Scientist: The target is YlbF, a cell fate regulator from Halanaerobacter jeridensis.

Target sequence: MSLEAKAENLADAIANSSEFEELKDAEAKLEENEEAQSIMQKFQSKQQQVQMMQQTGQEIDEDVKEELQSLRSEMQDNDVISELMSKQQEFNKIMEEVNNVLSTAIQGEEEDCGHDHGGCAGGCC

Starting binder: NPSEKILRRARARRTLQRLLMFFQFEIIMIKIDGGGGEEAKEKIRKKKQIMELMQLVLSIIFRR

The predicted pose of the binder on its target:
């Protein structure tokens, strides 16, 4: 089996995972919720502003930090958005596992990539 | 049904693109919370590796 065919099998396994399916379901709920969409538009706009500031070497001042923290809280308080973020975290876990496998195979054993420091607790996040 | 397959791929692409946007936001928040500390730099490096892997998966799944 060619390397390309094996890569396609991996991509298919990722796309067919329950984690990705649940992520798509949460995304669909977001598209049906006007309040969540409004918050997401603010999020996208602010993120673009900050990325421009960082590309020009500008520091993020205290007012912008407060806006980002307030936006984060607003997103966490919205049930639809917080569910989406939770499903994103679950999907991120499988992508980290895939990345660790690939990194170990290419670079060899660096420091036990993917090894927990004290179990699967938040220390990995 | 080809039309349904096209729609499923478009929805999957949108889902992954939004996820990448959230990753970029998390990187910004790590910089705000941790500044330029060594632990914060390592977290950002790992997230960027995951973002690149997701973009590669996107290109494999969703090329014509």
């Amino acid at each position: 089996m060619s390397l390309e065919a094996k890569a396609e099998n991996l991509a298919d396994a990722i796309a067919n995972s329950s984690e990705f399916e649940e992520l798509k379901d949460a995304e669909a709920k977001l598209e049906e919720n006007e309040e969540a969409q409004s918050i997401m538009q603010k999020f996208q706009s602010k993120q673009q502003q900050v990325q421009m500031m960082q590309q020009t070497g500008q520091e993020i001042d205290e007012d912008v930090k407060e806006e980002l923290q307030s936006l984060r809280s607003e997103m966490q308080d919205n049930d639809v958005i917080s569910e989406l973020m939770s499903k994103q975290q679950e999907f991120n876990k499988i992508m980290e596992e895939v990345n660790n496998v690939l990194s170990t195979a290419i670079q060899g054993e660096e420091e036990d990539c993917g090894h927990d420091h004290g179990g699967c607790a938040g220390g990995c996040c | 049904n080809p039309s349904e397959k096209i729609l499923r791929r478009a929805r999957a692409r949108r889902t992954l693109q939004r996820l990448l946007m959230f990753f970029q936001f998390e990187i910004i928040m790590i910089k705000i919370d941790g500044g330029g500390g060594e632990e914060a730099k390592e977290k950002i490096r790992k997230k960027k590796q995951i973002m690149e892997l997701m973009q590669l998966v996107l290109s494999i799944i969703f090329r014509r």

Colleague: All structures and changes in binding here are predictions, not measurements.

Scientist: Does V57Y leave the binder holding the target better or worse than the starting design?

Colleague: Worse, in the prediction. Binder position 57, on the second helix, rests against target A11 and I14 with either side chain. With tyrosine, however, nearby binder I60 loses target A11, which suggests the ring is too bulky here. The starting design remains the current lead.

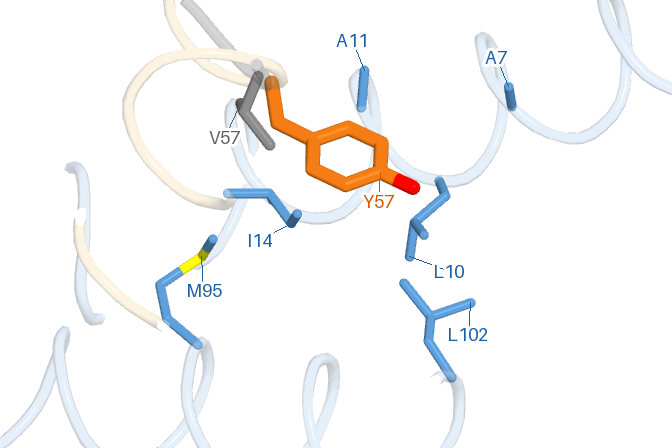
V57Y near target A11 and I14, with the old side chain gray, the new one orange and target residues blue. Dashes in these pictures mark polar contacts in a single prediction; the discussion ignores those that don't recur across predictions.

Scientist: With Q49E, would the binder hold on more firmly?

Colleague: No, it is expected to hold about as firmly as before. Glutamine and glutamate both hydrogen-bond to target N99 from the second helix. Their similar shapes allow the same contact, and the added charge brings no evident benefit, so Q49 stays.

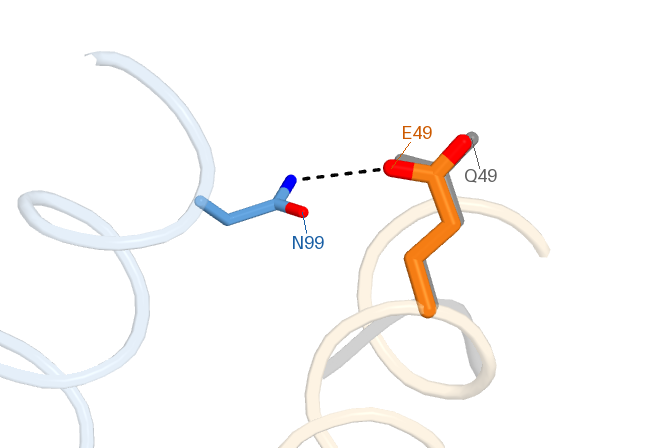
Q49E beside target N99.

Scientist: Is binding increased, decreased or unchanged by A12L?

Colleague: Essentially unchanged, as modelled. Alanine on the binder's first helix lies against target F20, and so does leucine. There seems to be room for a larger side chain, but extra hydrophobic bulk alone earns nothing. The substitution is left out.

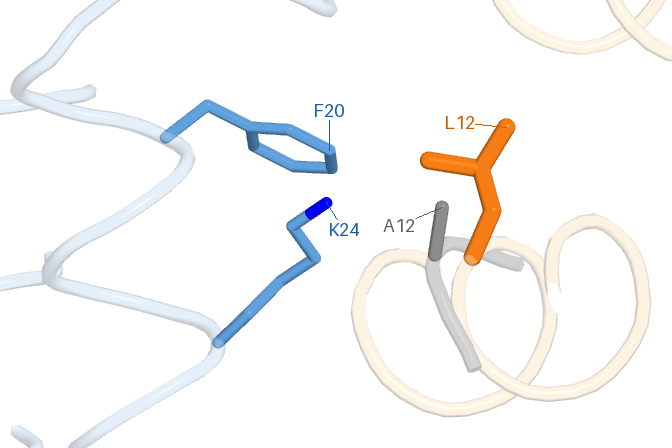
A12L with target F20 and K24.

Scientist: Does L16F+R18Y+I50V+I60D hurt or help?

Colleague: It is predicted to hurt. Binder L16 nestles against target F20 and F91, whereas phenylalanine finds no stable contact. Tyrosine at 18 still touches target E27 and L30 and reaches M40, but cannot make arginine's salt bridge to E27. Valine keeps the contacts of binder I50, while aspartate at 60 only grazes target E8 and A11, bringing an acid toward an acid. Any of these could contribute, and none is kept.

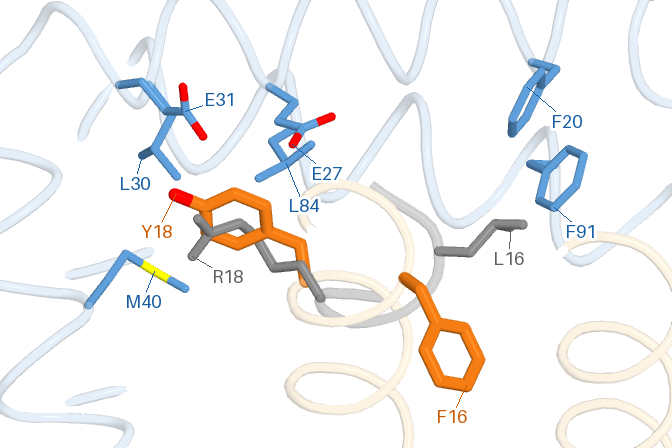
L16F and R18Y among target F20, E27, L30, M40 and F91.

Scientist: Is the effect of F22L+K48R+I50L+R63A on affinity positive, negative or null?

Colleague: The computed effect is about null. Binder F22 fills a largely hydrophobic pocket formed by target M40, F43, M75, L84, M85 and Q88, and leucine retains only L84 and Q88. Binder position 50 keeps target M95 and E96 but loses N99, R63A removes a salt bridge to target E4, and position 48 has no regular partner either way. The contacts don't explain why these losses are tolerated. The current lead stands.

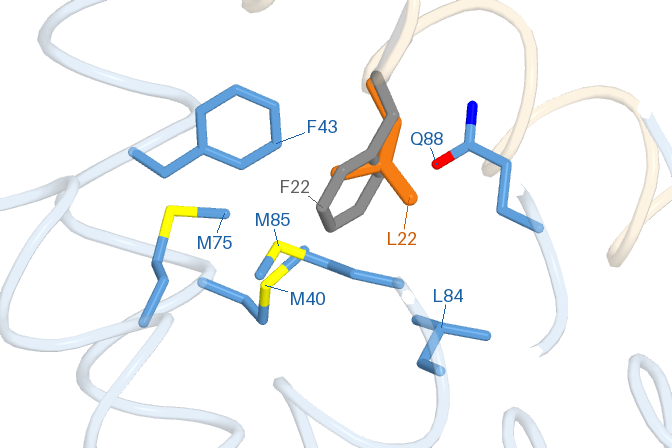
F22L in the pocket of target M40, F43, M75, L84, M85 and Q88.

Scientist: Would R18Q+F22L+Q24E+K43G be worth keeping?

Colleague: No, predicted binding declines. Uncharged glutamine at 18 gives up the salt bridge to target E27 and only skims its surroundings. Leucine at 22 again reaches less of the pocket, and Q24E loses a hydrogen bond to target Q51. Binder position 43 stays clear of the target, though glycine may weaken its helix. The blame can't be divided among them.

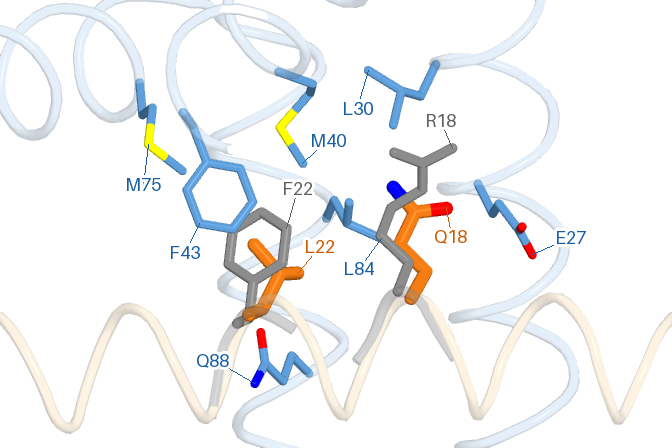
R18Q and F22L near target E27, L30, F43, L84 and Q88.

Scientist: Does T15I+R18V+M21H+F22T bind better or worse than the current lead?

Colleague: Worse, according to the prediction. Isoleucine at 15 shifts from target F20 and L23 toward E27, and valine at 18 touches target L30 and L84 but has no charge to offer E27. Histidine at 21 hydrogen-bonds to target Q44 while losing F43 and Q47. Threonine at 22 keeps only target Q88, now with a hydrogen bond. The new polar contacts probably can't repay so much lost packing, and the mutant is dropped.

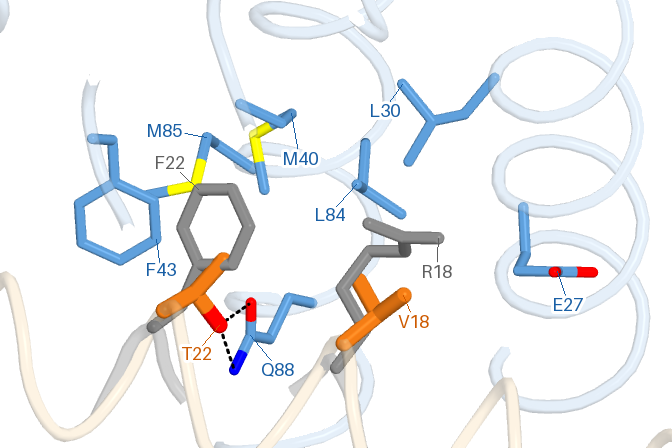
R18V and F22T with target E27, L30, L84 and Q88.

Scientist: Would Q49A give a firmer grip?

Colleague: No, the modelled grip is about the same. Alanine cannot make glutamine's hydrogen bond to target N99 and hardly reaches that residue. Since glutamate is also neutral here, the bond seems to be worth little. The current lead keeps Q49.

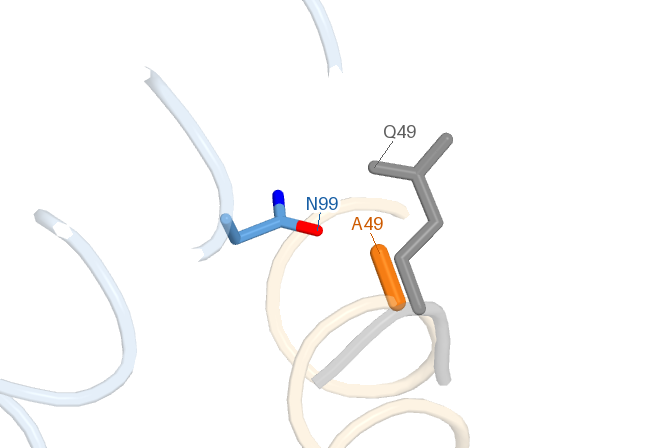
Q49A next to target N99.

Scientist: How would you classify binding with R14T+F25L+I61T+R63Y?

Colleague: Predicted to be decreased. Removing the binder's arginines breaks the salt bridges from position 14 to target E31 and from 63 to target E4. Leucine at 25 keeps target F43 but trades R72 for M75. Threonine at 61 replaces packing against target A11 with a hydrogen bond to its backbone. R63 is also absent from an earlier neutral mutant, so I suspect the other substitutions more. None is carried forward.

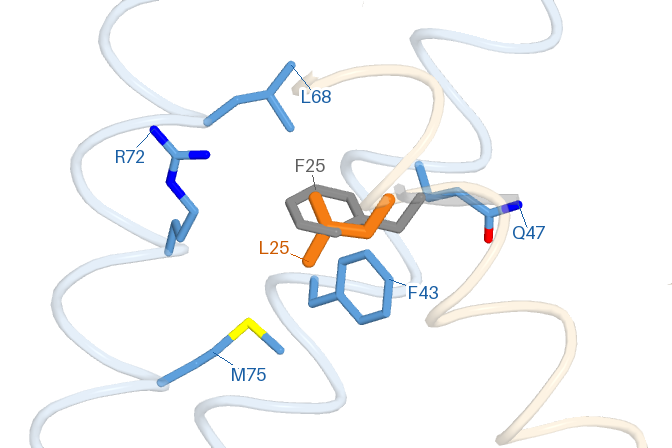
F25L among target F43, R72 and M75.

Scientist: Does F23L help or hurt?

Colleague: It is predicted to help. The phenylalanine on the binder's first helix leans on polar target N92, which leucine scarcely touches. Binder L19 picks up target L23, but it does so in weaker mutants too. The contacts offer no clear explanation, though a bulky ring may sit awkwardly against that asparagine. This mutant becomes the current lead.

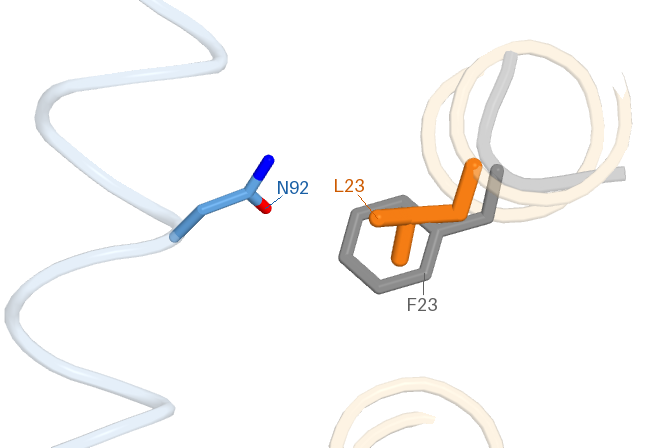
F23L beside target N92.

Scientist: What is the effect of A12T on affinity?

Colleague: Positive, as computed. Threonine keeps alanine's contact with target F20, and on the other helix binder I61 gains contact with target A11. Leucine here makes no difference in the starting design, so a small branched side chain may fit better than a long one, although no new hydrogen bond to the target appears. A12T joins F23L in the current lead.

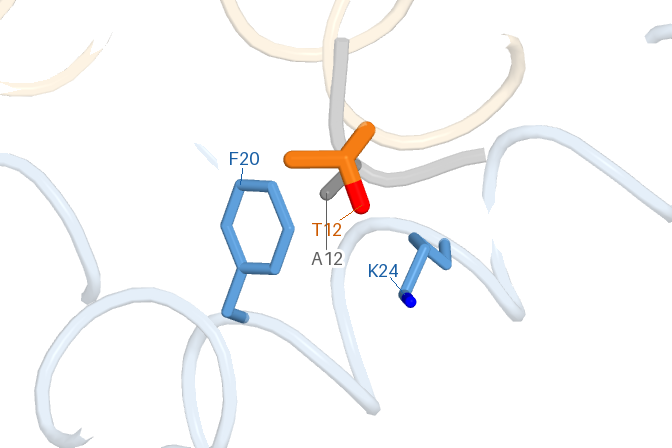
A12T with target F20 and K24.

Scientist: Is F22L alone worth adopting?

Colleague: No, binding is expected to decline. Leucine holds on to target F43, L84 and Q88 but loses M40, M75 and M85, and binder T15 loses its hydrogen bond to target E27. With the substitution isolated, it appears that the ring fills this pocket better, at least among these neighbors. F22 stays in the current lead.

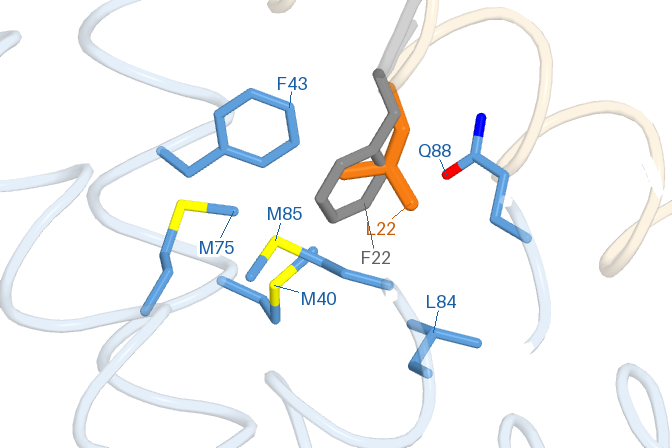
F22L facing target M40, F43, M75, L84, M85 and Q88.

Scientist: Does R18Y+L23F+E26L+M29L leave binding better or worse?

Colleague: Far worse, in the prediction. Tyrosine at 18 exchanges the salt bridge to target E27 for a hydrogen bond to E31. L23F puts the ring back against target N92, undoing an earlier gain. E26L removes a hydrogen bond to target Q89, and leucine at 29 keeps target R72 but loses L68 and Q69, which the longer methionine reaches. Several losses probably add up, and the mutant is discarded.

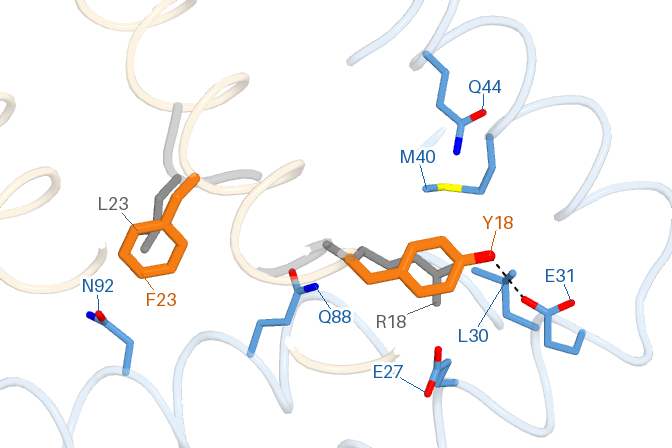
R18Y and L23F with target E27, E31, M40 and N92.

Scientist: Would the binder hold more tightly with K46R?

Colleague: No, it is predicted to hold about as tightly. Lysine on the binder's second helix forms a salt bridge to target E96, while arginine keeps the charge but only brushes that residue. The bridge comes and goes among these mutants and seems to matter little. K46 stays.

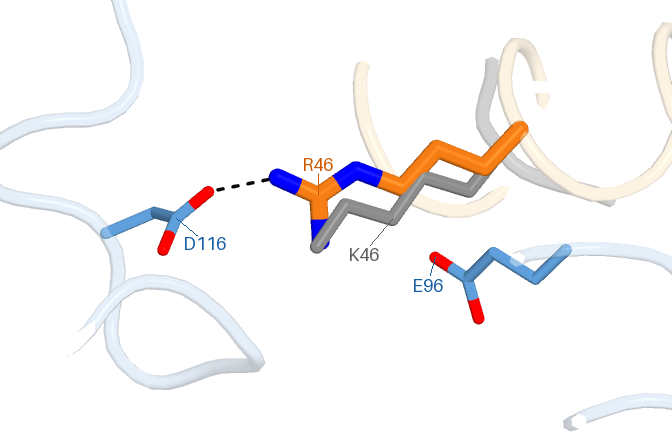
K46R with target E96 and D116.

Scientist: Does R8E+L19V+M21E+F22L increase binding, decrease it or leave it unchanged?

Colleague: It increases predicted binding. Binder R8 has no lasting partner, whereas glutamate forms a salt bridge to target K24, despite lying near the like charge of target E21. Valine at 19 keeps target Q88 and F91 and lets go of L23. Glutamate at binder position 21 retains target F43 and the backbone hydrogen bond to Q47, and adds a hydrogen bond to Q44. Leucine at 22 touches only target L84 and Q88, but binder R18 now lies against target M40 and L84, perhaps covering part of the vacated pocket.

F22L is unfavorable alone, so its companions presumably compensate, though no single one can take the credit. All four enter the current lead.

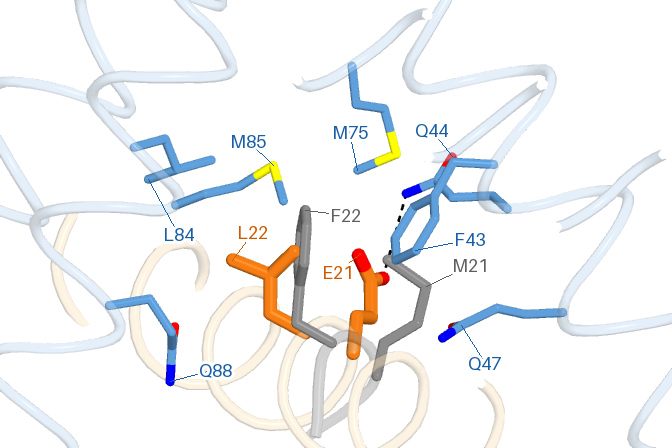
M21E and F22L with target F43, Q44, Q47, L84 and Q88.

Scientist: Does R64Q hurt or help?

Colleague: Neither, as modelled. The arginine at the binder's tail makes only glancing contact with target E8, and glutamine makes no consistent contact, so little is at stake. R64 stays.

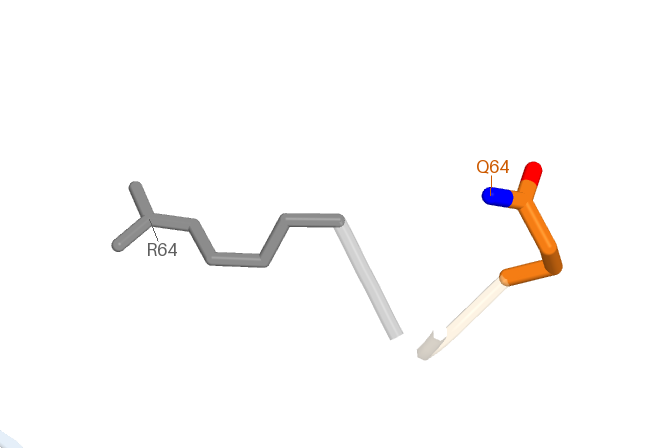
R64Q, with the old binder laid onto the new pose and no target residue close enough to draw.

Scientist: Which design is best overall?

Colleague: The one carrying R8E+A12T+L19V+M21E+F22L+F23L. It is predicted to bind far better than the start, with a confidently modelled interface.

Final binder: NPSEKILERARTRRTLQRVLELLQFEIIMIKIDGGGGEEAKEKIRKKKQIMELMQLVLSIIFRR

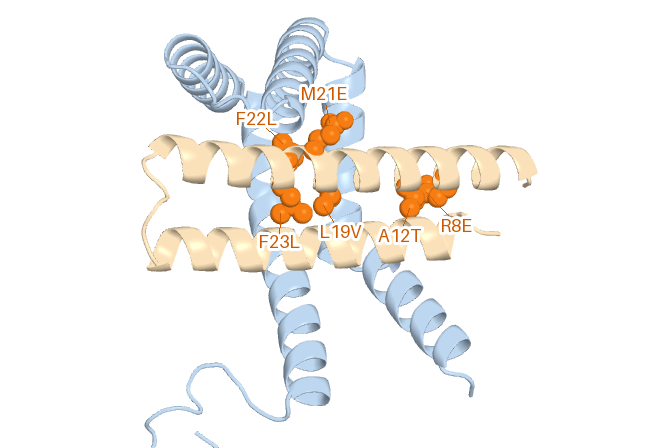
The final complex, with the target pale blue, the binder pale orange and side chains that differ from the start as orange spheres.

Scientist: What does this target want from a binder?

Colleague: The predictions favor two helices with closely fitted hydrophobic side chains. On the first, binder T12, T15 and L16 cover target F20, V19 meets F91, F25 lies against F43 and M75, and M29 and I32 reach L68. On the second, binder I50, L53 and M54 gather around target M95, while V57, I60 and I61 cover A11.

Around that core, they favor complementary polar groups: binder R14 and R18 opposite target E31 and E27, binder D33 opposite target R72, and glutamates at binder positions 8, 21 and 26 facing target K24, Q44 and Q89. Every mutant lacking R18 is predicted to be weaker, although each carries other substitutions too.

The clearest single preferences are threonine at binder position 12 and leucine at 23, while 46, 49 and 64 tolerate the changes tried. The predictions argue against aromatic bulk at 23 and 57, and against shrinking F22 without accompanying changes.